Scientist: What surface does this nanobody cover on its target, the ribosomal silencing factor RsfS from Actinomycetota?

The target sequence: MPATEHATRLTLAAARAAADKKAEHLAAIDVSERLGLTDVFLLASGSNDRHVHAIVDAVDEAMHGAGVKRRTREGFADAHWVLVDYGDVVVHVLQNEDREFYSLERLWKDCPAVELPADLTQPDGPKEDEGGGREDAAS

The starting binder: QLQLVESGGGLVQAGGSMRLSCAASRNITRSVMGWHRQAPGKQRELVAVIIRSLPFYADSVKGRFTISRDNTKNTVYLQMNSLKVEDTAVYYCAADPYREQPTYWGQGTQVTVSS

The predicted pose of the binder on its target:
């Protein structure tokens, strides 16, 4: 069964919060056909410890605002791979230098993507500011 | 190179329990570890994965199987309870290491559940 409408809305809220902190390589994977309790893995990357922390904190705040409590959080202190379990949605925030992001996607390669709005998946562009630099779906 | 060796498989009655082990030749602390299975004539399917300390399960085994890891022994376990005939398969341990390394697979161990 595809991810529920509820899980998709939570994914979009988390993805938007991550994008607001300039998270890179945003991707969402519908894992609901493979896993029993989790519908979506949301993947995001940051450039360093402080960036990863900012992304995680923003996601946590957005999920709290959506009425969802964090069940567990792992890896926050070292900030190389932070995993945050919200039940229906699990958020992975990794540093750009850590390639486990690709390994995790490889495990789920046969799972469909959850469509994210194009303004959230804009690749790192040189010299673009968050407020004025959002691109269309061409990226 | 990472080597994975499964053990613990065999014949078990329906309703019974069995524990699989997967010994890794190197440190697996940062690897995503998992168990997959392949029944005759079917595609290999994910059974369970452990990401850091958080376990995730296929719907068909949730509540019956438990994945765990002991990083000090470089070993991953699959505790299988309330076994069903449809759990009969070759079970494979898989490791997705940190960085851009390929997925490593064990040789597989046969689990046969008799009615």
């Amino acid at each position: 069964m595809p991810a529920t409408e509820h899980a998709t809305r939570l994914t979009l809220a988390a993805a938007r919060a991550a994008a607001d902190k300039k998270a890179e390589h945003l991707a969402a994977i519908d894992v609901s056909e493979r896993l029993g309790l989790t519908d979506v893995f949301l993947l995001a990357s940051g450039s360093n410890d402080r960036h990863v922390h900012a992304i995680v904190d923003a996601v946590d705040e957005a999920m709290h605002g959506a009425g969802v409590k964090r069940r567990t959080r792992e890896g926050f202190a070292d900030a190389h791979w932070v995993l945050v379990d919200y039940g229906d949605v699990v958020v992975h925030v990794l540093q750009n230098e850590d390639r486990e992001f690709y390994s995790l996607e490889r495990l789920w390669k046969d799972c469909p993507a959850v469509e994210l709005p194009a303004d959230l998946t804009q690749p790192d562009g040189p010299k673009e500011d968050e407020g004025g630099g959002r691109e269309d779906a061409a990226s | 190179q990472l080597q994975l060796v499964e053990s613990g498989g065999g014949l078990v009655q329906a309703g019974g329990s069995m524990r699989l082990s997967c010994a890794a030749s190197r440190n697996i602390t940062r690897s995503v570890m998992g168990w997959h299975r392949q029944a005759p004539g079917k595609q290999r399917e994910l059974v369970a994965v452990i990401i850091r300390s958080l376990p995730f399960y296929a719907d068909s085994v949730k509540g019956r199987f438990t994945i765990s890891r002991d990083n000090t022994k470089n070993t991953v376990y699959l505790q299988m309870n309330s076994l069903k005939v449809e759990d009969t398969a070759v079970y494979y341990c898989a490791a997705d290491p940190y960085r851009e390394q390929p997925t490593y697979w064990g040789q597989g161990t046969q689990v046969t559940v008799s009615s």

Colleague: It covers a largely hydrophobic patch of target strands, including Phe41, Trp81 and Leu83, the loop around Gly36, and a mostly helical stretch from Glu100 to Trp108. Numbering is sequential along each chain, without an antibody scheme. Every structure and outcome here is computed rather than measured.

Scientist: With the best design so far as the baseline, what does Arg52Lys in CDR2 do?

Colleague: The calculation favors it, so it becomes the baseline. Arginine rests against target Glu74. Lysine keeps that contact and the positive charge, while also meeting target Trp81 and hydrogen-bonding to its backbone. The slimmer side chain may fit this spot better.

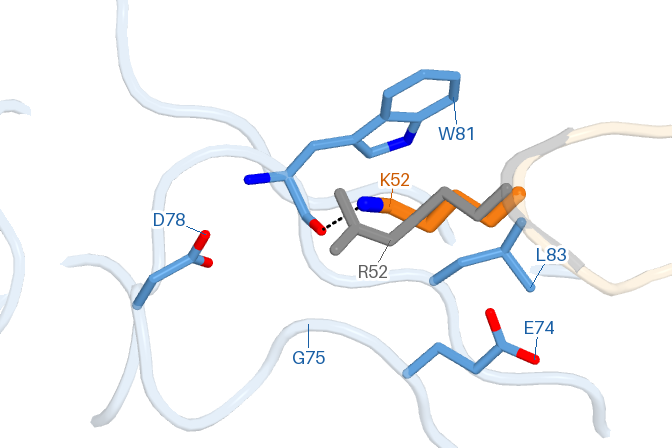
Arg52Lys, with the old side chain gray, the new one orange, and target residues including Glu74, Trp81 and Leu83 blue. These views use one predicted model apiece and draw its polar contacts as dashes; the discussion ignores those that don't recur across predictions.

Scientist: What about Pro102Trp with Thr103Gln, in CDR3?

Colleague: That mutant is expected to be a weaker binder. Both original residues graze target Arg106. Tryptophan reaches target Leu107, but glutamine finds no steady partner. The binder shifts, gaining contacts with target His80 and Tyr102 while its Val49 leaves target Trp108 and its Ile51 leaves target Phe41. Those losses may outweigh the gains.

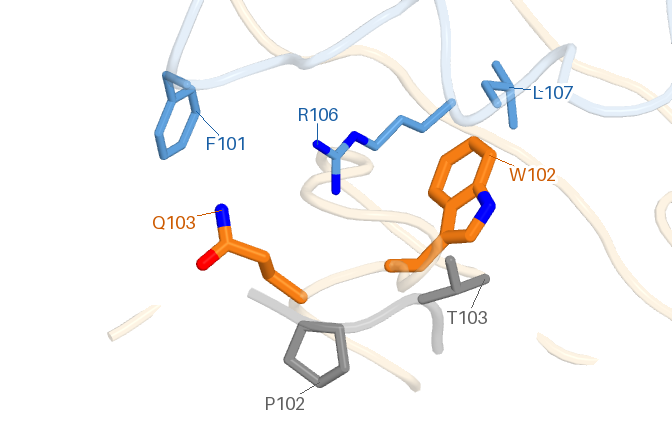
Pro102Trp and Thr103Gln with target Phe101, Arg106 and Leu107.

Scientist: And Val32Ile in CDR1 with Ile51Ser in CDR2?

Colleague: The calculation strongly disfavors the pair. In the baseline, Val32 touches target Trp81 and Leu107, and Ile51 sits among target Phe41, Trp81, Leu83 and His92. The mutant cannot be placed reliably. A small, polar serine probably leaves that hydrophobic patch unfilled, though the two mutations are not separated here.

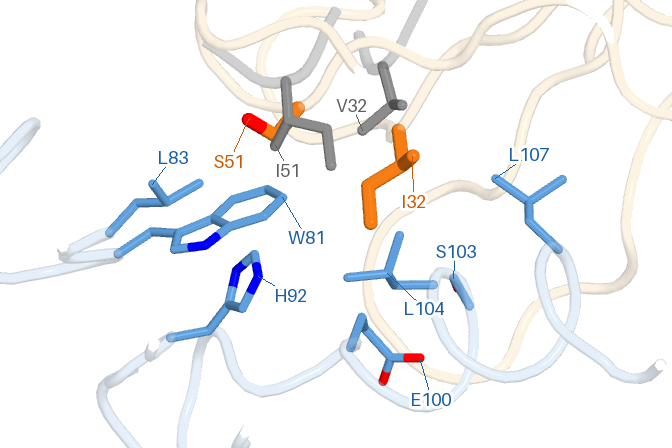
Val32Ile and Ile51Ser with target residues including Trp81, Leu83, His92 and Leu107.

Scientist: How does Phe56Ile in CDR2 fare?

Colleague: Weaker binding is expected. Phenylalanine lies against target Leu35, Phe41 and Val90, whereas isoleucine reaches only the first two. Binder Leu54 picks up target Val90 but gives up Thr72. The larger, flat ring seems to fill this space better.

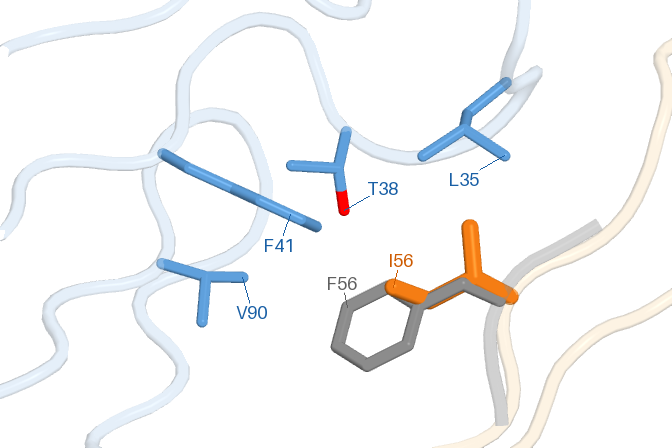
Phe56Ile with target Leu35, Thr38, Phe41 and Val90.

Scientist: What happens with Ala58Asp, also in CDR2?

Colleague: It is disfavored by the calculation. Alanine just brushes the target loop at Arg34, Leu35 and Gly36, and with aspartate no dependable pose emerges. A larger, charged group may be hard to accommodate there, but that is an inference.

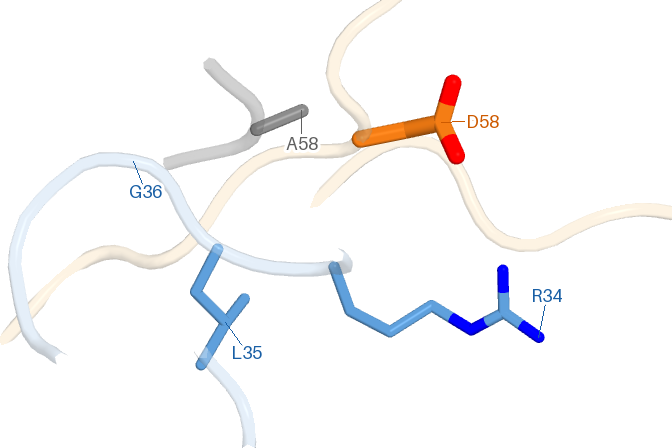
Ala58Asp with target Arg34, Leu35 and Gly36.

Scientist: Suppose Arg30Ser in CDR1 comes with Ile51Val?

Colleague: That is expected to be a far weaker binder. The baseline's Arg30 only skims target Tyr102, while its Ile51 nestles into the patch around target Phe41 and Trp81. The mutant's placement is too uncertain to give contacts. Even shortening isoleucine by one carbon may be costly, although losing the arginine could contribute.

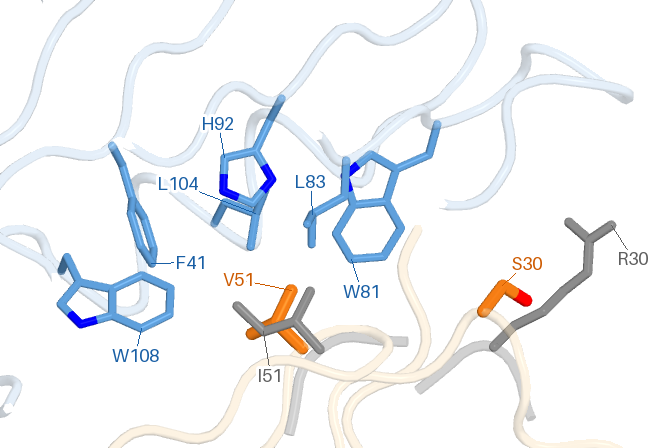
Arg30Ser and Ile51Val with target residues including Phe41, Trp81, Leu83 and His92.

Scientist: And Phe56Pro with Tyr57Glu, neighbors in CDR2?

Colleague: They are heavily disfavored by the calculation. In the baseline, Phe56 covers target Leu35, Phe41 and Val90, and Tyr57 makes a backbone-to-backbone hydrogen bond with target Gly36. The mutant has no convincing pose. Proline removes the aromatic ring and could distort the adjoining backbone, while glutamate adds charge beside a hydrophobic surface. Either might be responsible.

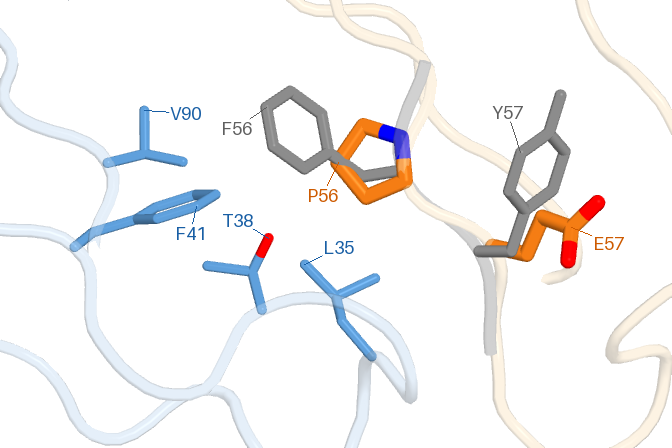
Phe56Pro and Tyr57Glu with target Leu35, Thr38, Phe41 and Val90.

Scientist: What does Val32Lys do in CDR1?

Colleague: The calculation disfavors it. Valine touches target Trp81 and Leu107; lysine instead meets target Phe101 and Tyr102, hydrogen-bonding to the Phe101 backbone. The binder moves, so its Ile51 loses target Phe41 and Leu83, and its Val49 loses target Trp108. A charge at this hydrophobic site plausibly forces a poorer arrangement.

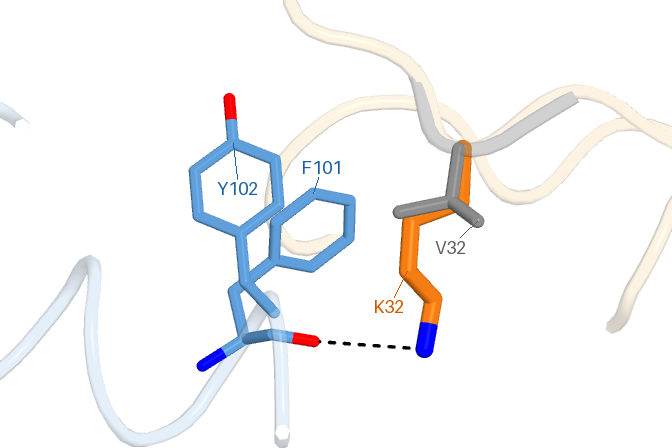
Val32Lys with target Phe101 and Tyr102, the old binder laid onto the new pose.

Scientist: How about Tyr98His in CDR3?

Colleague: This mutant is expected to be a stronger binder and becomes the baseline. Tyrosine hydrogen-bonds to target Asp98 and leans on Tyr102. Histidine lies against target Phe101 instead, and binder Arg30 gains a salt bridge to target Asp98. The smaller ring may settle more easily beside the helix.

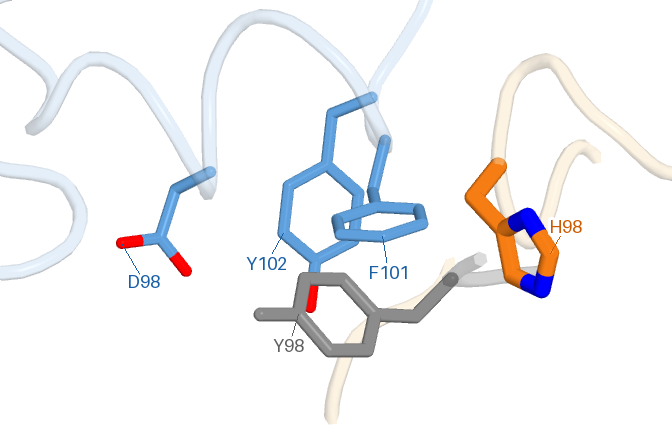
Tyr98His with target Asp98, Phe101 and Tyr102.

Scientist: And next door, Arg99Leu?

Colleague: Much weaker binding is expected. Leucine keeps the backbone hydrogen bond with target Phe101 and touches Glu100, Phe101 and Ser103, but lacks arginine's side-chain hydrogen bond to the target Glu100 backbone. Elsewhere, binder Leu46 and Val49 both lose target Trp108. A hydrophobic residue here may gain local packing at the expense of the wider fit.

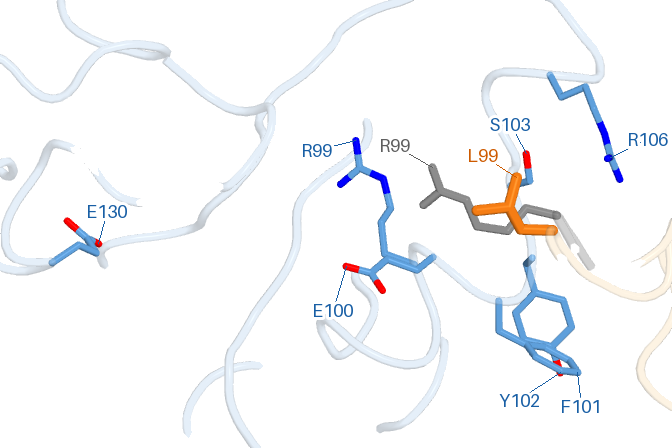
Arg99Leu with target residues including Glu100, Phe101 and Ser103.

Scientist: What of Leu54Val in CDR2 with Pro102Gln in CDR3?

Colleague: The pair is favored by the calculation, and both join the baseline. Valine keeps leucine's contact with target Leu83 and exchanges Thr72 for Glu74. Where proline hardly reaches target Arg106, the glutamine forms a backbone hydrogen bond to it. Binder Gln101 also bonds to the target Glu100 backbone, though binder Arg30 loses its salt bridge. Removing proline may free CDR3 to make these bonds, but neither mutation can be credited alone.

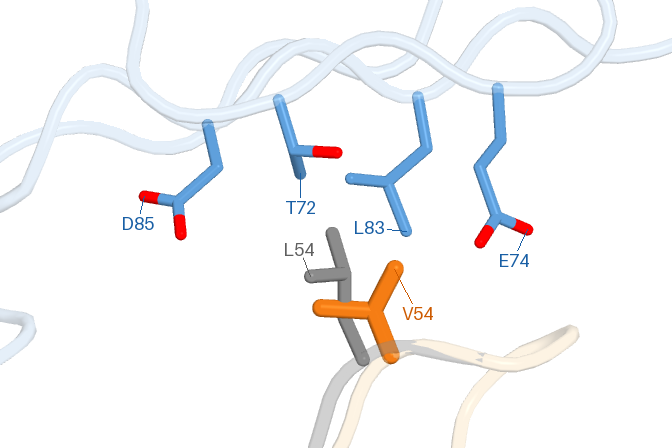
Leu54Val with target Thr72, Glu74, Leu83 and Asp85.

Scientist: How does Val32Ile do alongside Arg99Asn?

Colleague: Stronger binding is expected, so both are carried forward. Binder Val32 now touches only target Leu107, and isoleucine adds Trp81. Asparagine preserves arginine's packing and backbone hydrogen bond with target Phe101. Fuller hydrophobic packing is a plausible cause, though not an isolated one. The result also points to Ile51Ser as the likelier problem in the earlier pairing with Val32Ile.

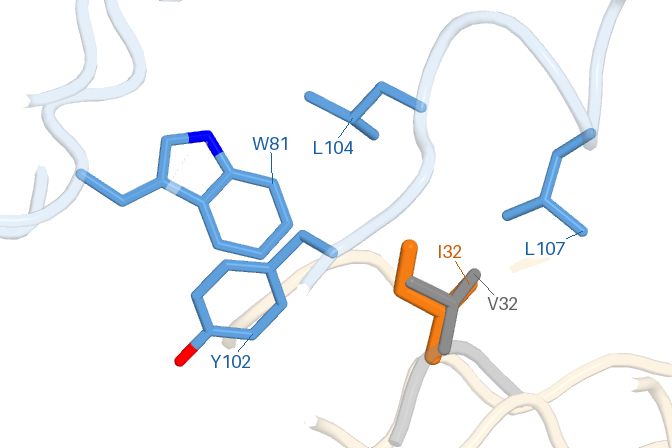
Val32Ile with target Trp81, Tyr102, Leu104 and Leu107.

Scientist: And Val49Leu in CDR2?

Colleague: The calculation is about neutral, and the baseline keeps valine. Both side chains rest on target Trp108, so the extra carbon appears to add little.

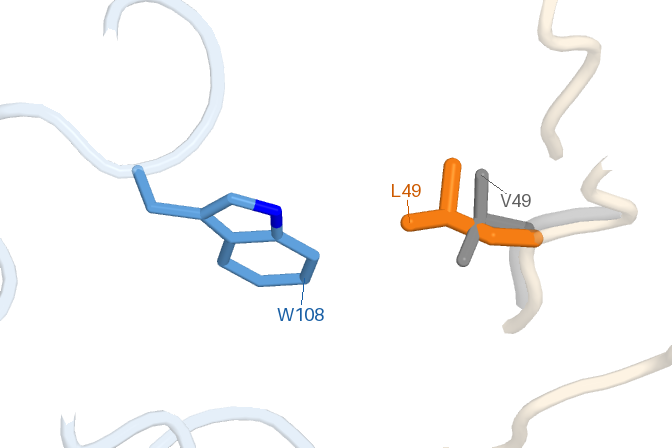
Val49Leu with target Trp108.

Scientist: What about Lys52His with Tyr57Val, both in CDR2?

Colleague: Together they are disfavored by the calculation. Histidine retains lysine's contacts with target Glu74, Trp81 and Leu83, including the hydrogen bond, and valine retains the backbone bond to target Gly36. These local contacts do not explain the result. Farther away, some packing is gained, but CDR3 loses its contact with target Tyr102 and its hydrogen bonds to target Glu100 and Phe101, which may matter.

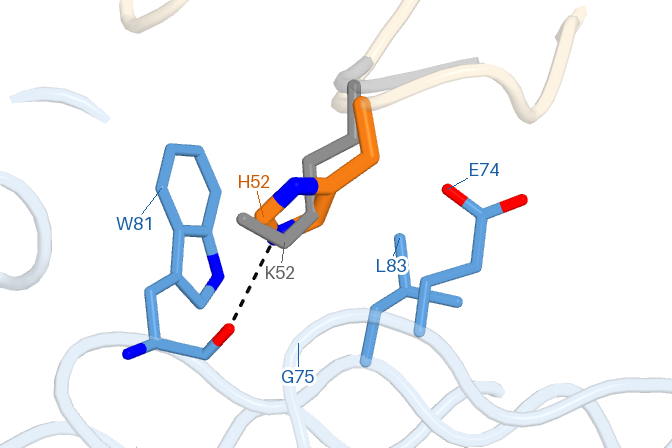
Lys52His with target Glu74, Gly75, Trp81 and Leu83.

Scientist: And Tyr57Val paired with Asp96Thr in CDR3?

Colleague: That mutant is expected to be a weaker binder. The backbone bond to target Gly36 again survives. Aspartate forms a salt bridge with target Arg106 and touches Leu107, while threonine scarcely reaches either. Binder Gln101 switches its hydrogen bonding from target Glu100 to Arg106. The lost charge pair is a likely cost, but Tyr57Val appears in two disfavored mutants and may contribute.

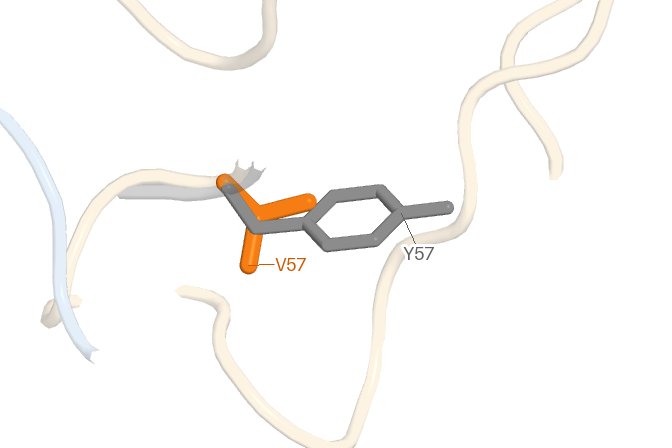
Tyr57Val, with no target residue close enough to be drawn.

Scientist: Which design ranks highest overall?

Colleague: The one carrying Val32Ile, Arg52Lys, Leu54Val, Tyr98His, Arg99Asn and Pro102Gln. It is expected to be a far stronger binder than the start, and its interface is predicted with confidence.

Its sequence: QLQLVESGGGLVQAGGSMRLSCAASRNITRSIMGWHRQAPGKQRELVAVIIKSVPFYADSVKGRFTISRDNTKNTVYLQMNSLKVEDTAVYYCAADPHNEQQTYWGQGTQVTVSS

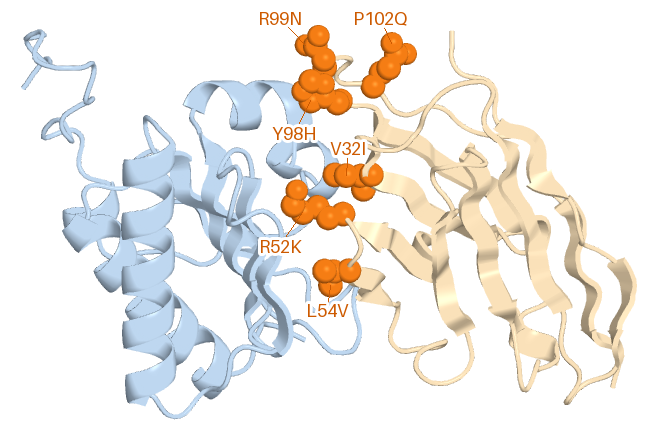
The whole final complex, with the target pale blue, the binder pale orange, and side chains that differ from the start as orange spheres.

Scientist: So what does this target want from a binder?

Colleague: The predictions favor a well-filled hydrophobic center: binder Ile51 against target Phe41, Trp81 and Leu83, the aromatic binder Phe56 against target Leu35, Phe41 and Val90, and binder Ile32 against target Trp81 and Leu107. Binder Leu46 and either valine or leucine at 49 cover target Trp108.

Around that center, they favor polar anchors. Binder Lys52 bonds to the target Trp81 backbone, binder Ser53 to target Glu74, and the binder Tyr57 backbone to target Gly36. In CDR3, Asp96 pairs with target Arg106, while histidine at 98 and a polar residue at 99 lie along the target's helical stretch.

They disfavor lysine at binder position 32, isoleucine at 56, aspartate at 58 and leucine at 99. Shrinking binder Ile51 or replacing its Tyr57 or Asp96 also looks risky, though that evidence comes only from paired mutations. New contacts do not appear to help when they draw the binder off target Trp108 or loosen the hydrophobic center.